# A minibinder interface with arsenate reductase

## The starting design

The starting design was a 69-residue minibinder of three helices, modelled against arsenate reductase from Gemmatimonadota.

Target sequence, possibly one domain of the protein: MADGAGEGVEVYWLPHCSTCVKAVAYLREKGVPIRGLRDLKAQPLSGDEVRDLANRVGGAEKLFSRRAMKYRKRGLHEQDLSEDDLRRLMAEEYTFVTRPVIVRGERATAGFSAKRIDELVR

Starting binder sequence: DDEEEIYDELYYRVYKRLSKEYPESFRLYYGTDPESIESEEERERVEERIDELDDIFQDAFNNLLDELQ

Modelled complex:
């Protein structure tokens, strides 16, 4: 059993992102301990970390952000991208990682959703 | 697909709004090749501005999606 799984969450975020700020505020309002805040720009994810997060959210496609401007600028929206492609892209460029990612033990949720956060922290 | 058409519409709405709010940043994003900049310090500064615009764009996109629920 992973340490801290029952005590709180790890949050991967950008401190100036309003969606991330809302998620942190929601967690604090519910009394959920935040064990760590990882700035995705200052400390980008390694390939191993991307794989681990993708597994915990239920797939690389759930972790990958098609809302990034670079997604269209690089023409990726016109390509059939495999799960390996998505993981490689997220490891190379933090803007492709959906934020926030909230992790509790072996499970995680990507993006802000009060419902999914509630399910994660029950 | 219908989901792609909705995505495209939202993308262009965010693009239009932010290009008016941040015209210099958009000009930099599409008009500058960071690899052509000789100074490493200036290149890093330009890349930071480009990344910041992308971050702002995605946050605006996410807020727009929240409003549609």

All structures and binding effects described here were computed rather than measured.

Helix 3 of the binder ran across the site, with D54 against the target's backbone at M69 and K70, D55 and Q58 reaching target R99, and D59 meeting target S18 and T19. Binder F26, Y29 and Y30 from helix 2 joined L53 and F57 around the target's M69. From helix 1, Y7 lay against target R66, while D8 and Y11 met target R72.

## Along helix 3

In the first trial, D55F pushed predicted binding downward. The binder's aspartate had packed against target L14 and Y94, hydrogen-bonded to Y94 and formed a salt bridge with R99. Phenylalanine can make neither polar interaction, which may explain why the variant could not be placed reliably. The starting design was kept.

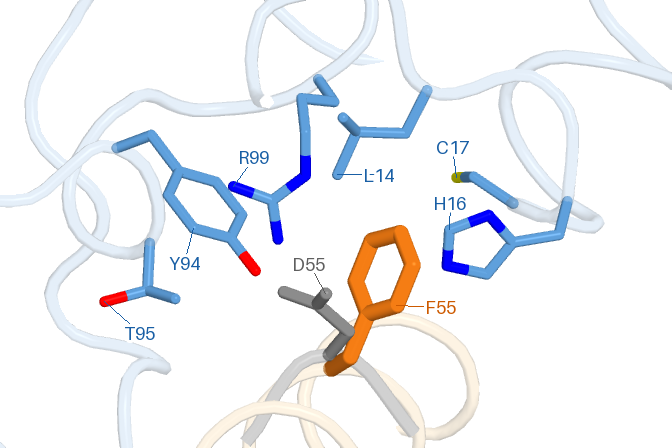
D55F beside target L14, Y94 and R99, with the old side chain in gray, the new one in orange and target residues in blue. Here and below, any dashes link polar atoms that lie close in one sampled model; the text goes by what most predictions agree on, which may be fewer bonds.

The predicted effect of E48D, judged against the starting design, was an improvement, and this variant became the best design so far. Both acids, on helix 3, only grazed target K41. A negative charge suits a neighbouring lysine, but the contacts did not reveal why the shorter side chain was preferred.

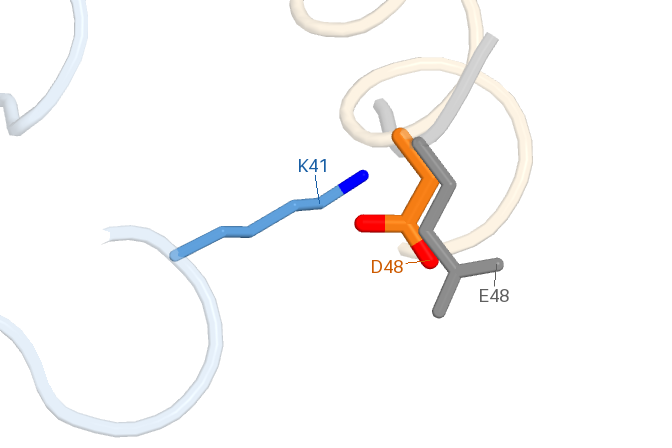
E48D beside target K41.

When introduced into this binder, F57Y impaired predicted binding and was discarded. Either ring packed against target M69, but binder Y7 exchanged its contacts with target R66 for a hydrogen bond to R67. The added hydroxyl may have been awkward to accommodate in this largely nonpolar cluster.

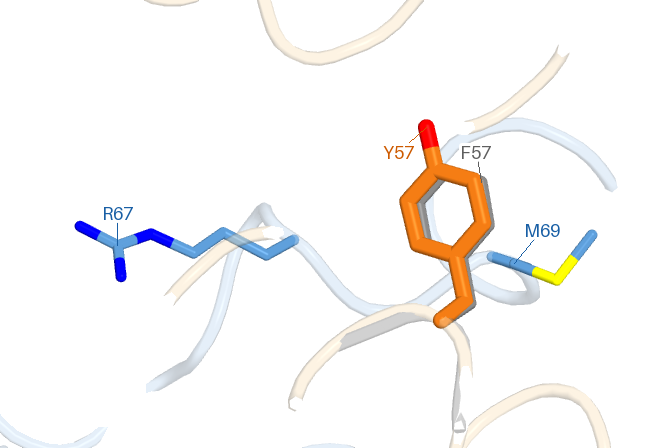
F57Y with target R67 and M69.

The binder with L53Q was a weaker predicted hit than the best design so far. Leucine had packed against target M69, whereas glutamine scarcely reached it, suggesting that a polar amide was a poor substitute beside the methionine. Leucine stayed.

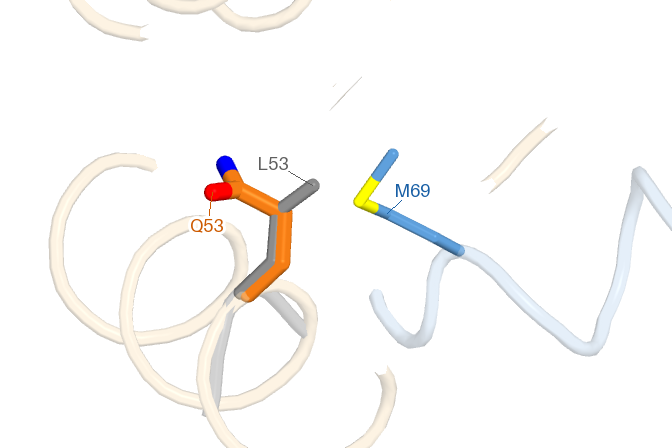
L53Q beside target M69.

With L65I, the complex was expected to form far less readily, and the replacement was dropped. Near the end of helix 3, isoleucine packed against target R67, which leucine had only brushed. However, binder F26 and Y30 left target M69, and Y7 lost its hydrogen bond to the backbone of target R66. Branching close to the backbone may have disturbed how the helices sat together.

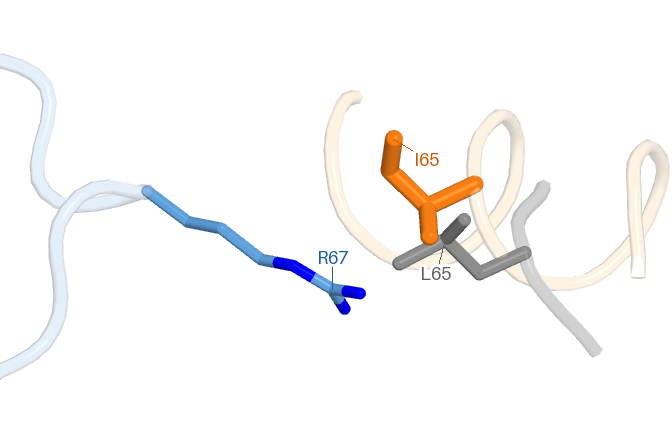
L65I beside target R67.

E47K pushed predicted binding upward and was carried forward alongside E48D. Neither residue at this helix 3 position made lasting contact with the target, and the salt bridge from binder D66 to target K22 disappeared. The contacts therefore left the gain unexplained.

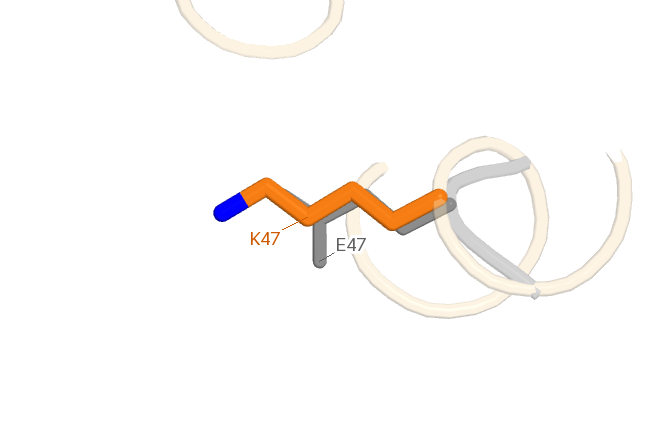
E47K, with no target residue near enough to be drawn.

## Around the target's arginines

The predicted effect of Y11P/D55G was a large reduction, and neither replacement was kept. Binder Y11 had rested on target R72, and D55 had engaged target Y94 and R99; without them, no dependable pose emerged. Proline and glycine both tend to destabilize helices, but their shares of the loss could not be separated.

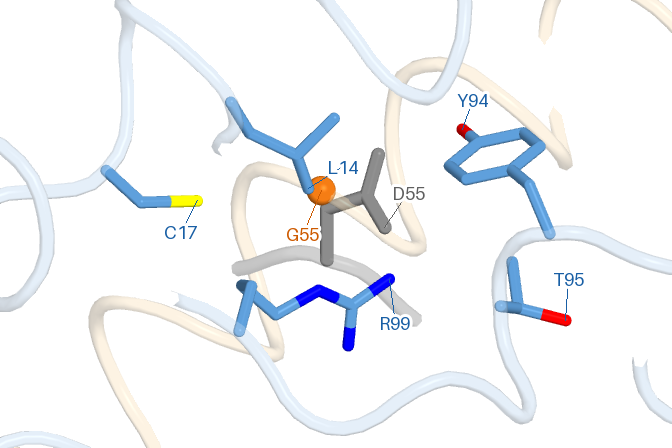
D55G near target L14, Y94 and R99, with the variant laid onto the earlier design's pose.

On helix 1, Y7A greatly impaired predicted binding and was rejected. Tyrosine had packed against target R66, while alanine merely skimmed R72. The binder shifted, gaining a few polar contacts but withdrawing F26 and Y30 from target M69. The large ring apparently helped to hold the whole binder in position.

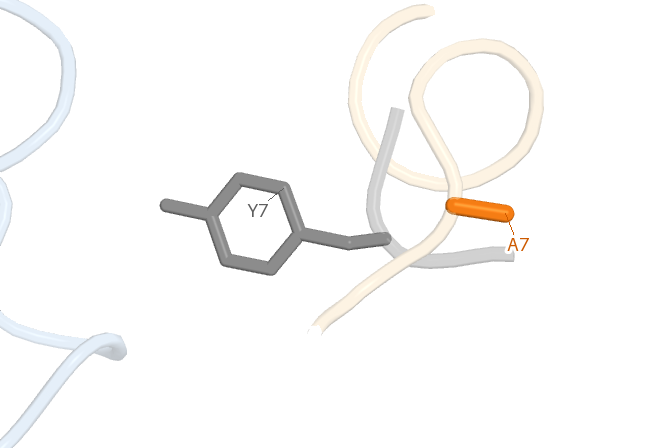
Y7A, with the old binder laid onto the new pose and no target residue near enough to be drawn.

The binder with F61W was a stronger predicted hit and became the best design so far. Like phenylalanine, tryptophan lay against target R67, and its broader ring plausibly offered the arginine a better surface. Elsewhere, binder Y7 gained packing against target Y71, and binder D66 recovered its salt bridge with target K22.

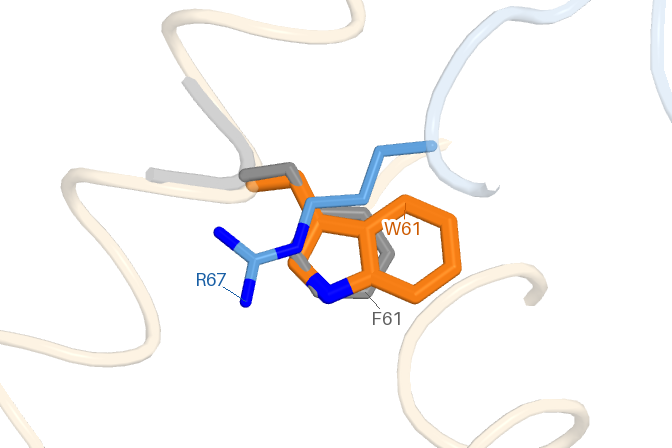
F61W beside target R67.

## The middle of helix 3

With D55N, the complex was expected to form about as readily as before, so aspartate was retained. Asparagine no longer packed against target Y94, but it still touched L14 and hydrogen-bonded to Y94 and R99. Set beside the phenylalanine result, this suggested that the position needed a compact hydrogen-bonding group more than a charge.

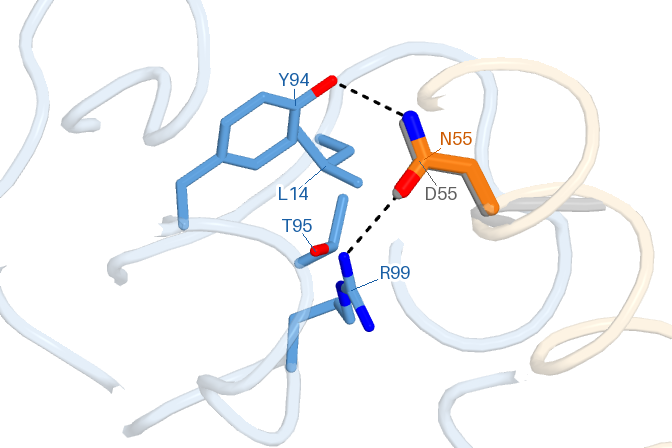
D55N with target L14, Y94 and R99.

L53F pushed predicted binding downward and was not adopted. Although hydrophobic, the ring failed here to maintain leucine's contact with target M69. Since glutamine had also fallen short, the position seemed to depend on shape as well as nonpolar character.

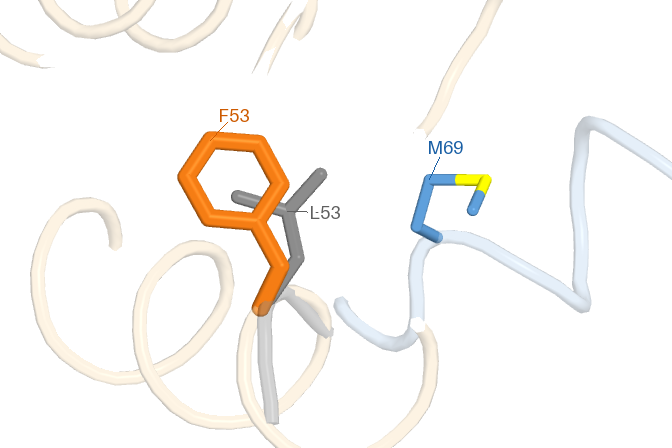
L53F near target M69.

The predicted effect of D54F was a large reduction, and aspartate remained. Phenylalanine still packed against target M69 and T95, but could not reproduce the hydrogen bonds to the backbone of M69 and K70. Binder Y29 and D51 also lost their polar links to target K70. New packing elsewhere apparently could not make up for leaving those backbone groups without a partner.

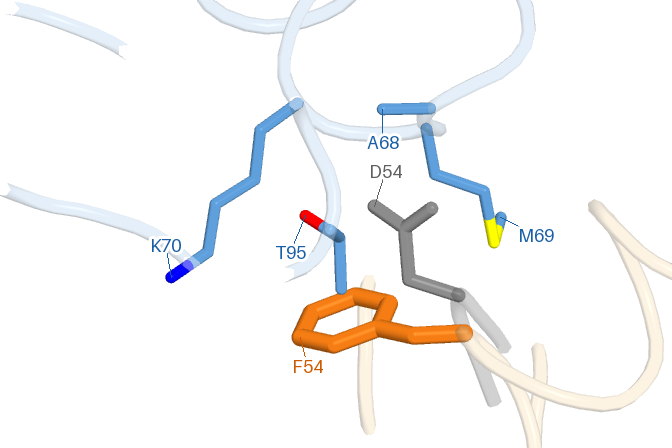
D54F with target A68, M69, K70 and T95.

When introduced into the binder, D59E severely impaired predicted binding and was set aside. Aspartate had packed against target C17 and S18 and hydrogen-bonded to both the backbone and side chains of S18 and T19. Glutamate kept the charge but made only glancing contact with target H16, suggesting that it was too long for this site.

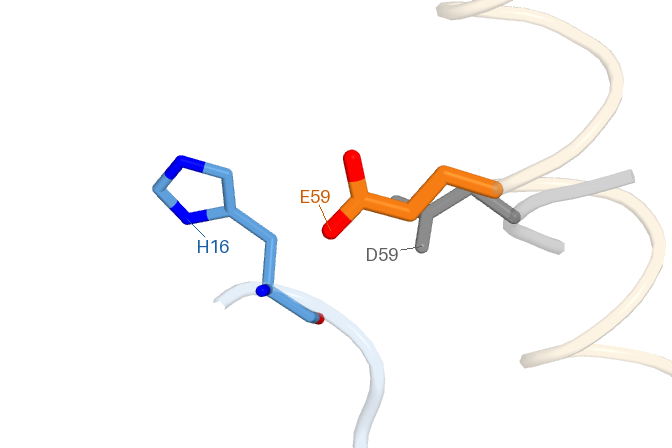
D59E near target H16, with the old binder laid onto the new pose.

The binder with D59N was a far weaker predicted hit and was also discarded. Asparagine preserved the length, yet no trustworthy pose was found. Backbone NH groups at the start of a helix, as at target S18 and T19, generally welcome a carboxylate. The two trials together implied that both the charge and the reach of aspartate mattered.

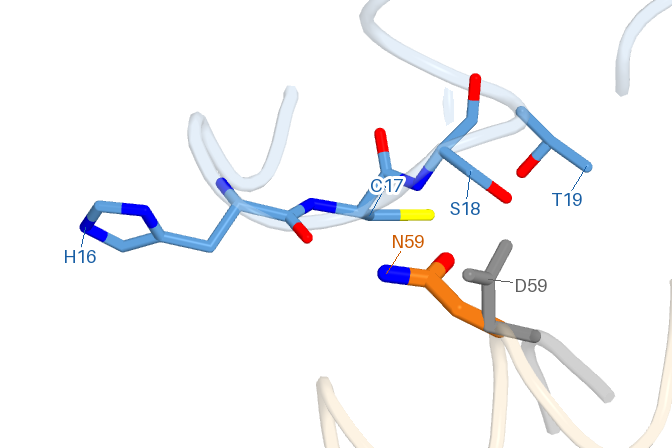
D59N near target C17, S18 and T19, with the variant laid onto the earlier design's pose.

## The rim and the M69 patch

With N62A/D66E, the complex was expected to form more readily, and both replacements were carried forward. Binder position 62 traded a hydrogen bond to target R67 for packing against T19, while E66 preserved the salt bridge with target K22. Binder E3 also paired with target R67. Alanine and glutamate favor helices more than the residues they replaced, which may have helped, but neither could be credited alone.

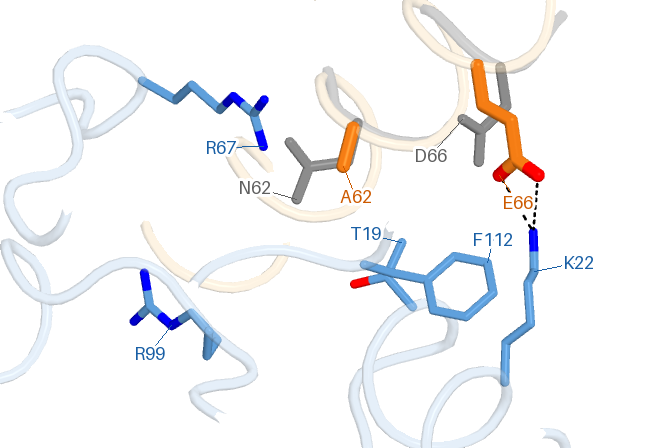
N62A/D66E with target T19, K22 and R67.

F57T pushed predicted binding sharply downward, so phenylalanine stayed. Threonine still touched target M69, and the contacts alone did not explain the loss. With tyrosine also disfavored, the cluster seemed to prefer a large, wholly nonpolar side chain here.

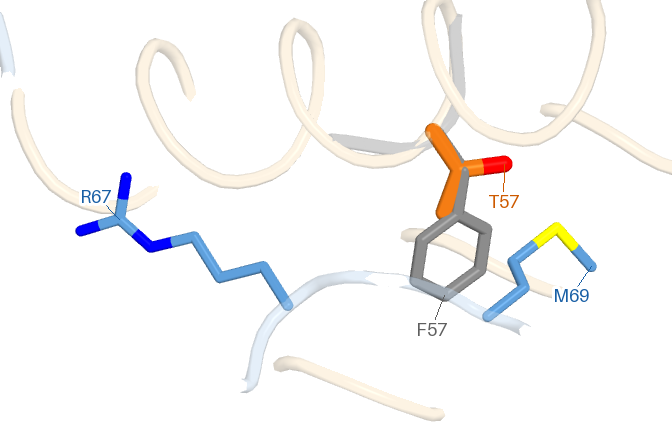
F57T with target R67 and M69.

The predicted effect of V14A was a reduction, and valine was kept. Neither side chain at this helix 1 position engaged the target consistently. Poorer packing within the binder was a possible cause, though the interface offered no evidence for it.

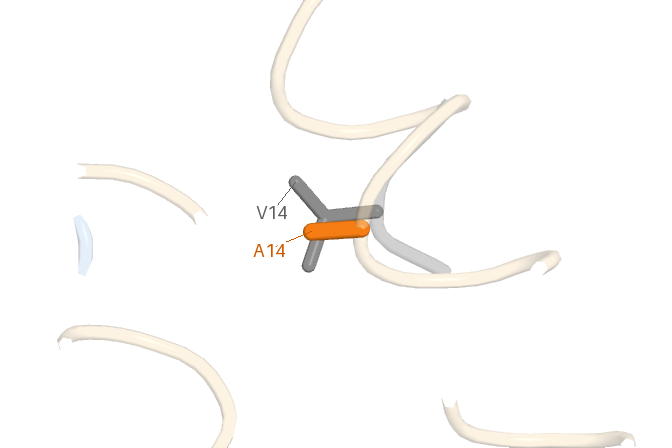
V14A, with no target residue near enough to be drawn.

L65E left predicted binding essentially unchanged and was not taken up. Where leucine had only grazed target R67, glutamate formed a salt bridge, but binder E3 lost its own bridge to that arginine. One acid seemed simply to have displaced another. Unlike isoleucine, glutamate is not branched next to the backbone, which may be why it was tolerated.

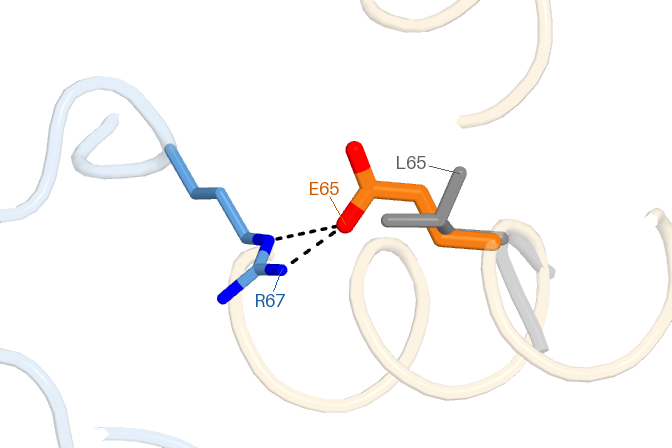
L65E beside target R67.

The binder with Y7E/L53F was a far weaker predicted hit, and both replacements were rejected. A salt bridge from E7 to target R66 replaced tyrosine's packing and backbone hydrogen bond, and binder E3 parted from target R67. This time F53 did pack against target M69. L53F had been unfavorable alone in an earlier design, so the loss could not be assigned wholly to Y7E, although it agreed with the alanine result in favoring tyrosine.

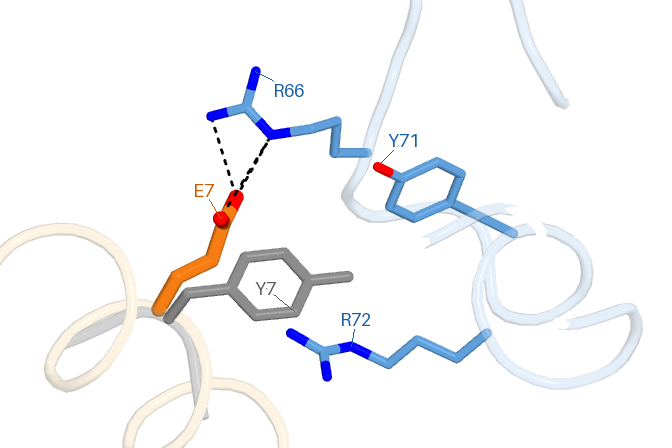
Y7E with target R66, Y71 and R72.

## The interface as a whole

The best design overall carried E47K/E48D/F61W/N62A/D66E. Its predicted binding was far better than that of the starting design, and its interface was modelled with confidence. The central contacts persisted, and binder D48 now formed a salt bridge with target K41.

Final binder sequence: DDEEEIYDELYYRVYKRLSKEYPESFRLYYGTDPESIESEEERERVKDRIDELDDIFQDAWANLLEELQ

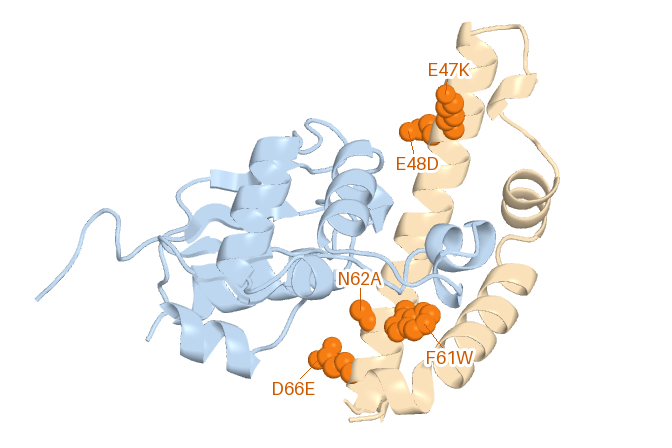
The final complex, with the target in pale blue, the binder in pale orange and side chains that differ from the start as orange spheres.

The predictions favored a row of short polar side chains along the binder's helix 3: aspartate at 54 for the backbone of target M69 and K70, aspartate or asparagine at 55 for target Y94 and R99, and specifically aspartate at 59 for target S18 and T19. Binder Q58 hydrogen-bonded within this row but was never varied. Around target M69, they favored leucine at 53 and phenylalanine at 57, accompanied by the untested aromatics of helix 2. Broad rings suited the target's arginines, with binder Y7 on R66 and W61 on R67. At the rim, A62 and E66 were favored as a pair.

The predictions argued against placing phenylalanine at 54 or 55, lengthening or neutralizing D59, adding polar groups at 53 or 57, enlarging L53, shrinking Y7 or V14, and putting isoleucine at 65. They also gave little reason to pursue a new salt bridge at the cost of an existing contact.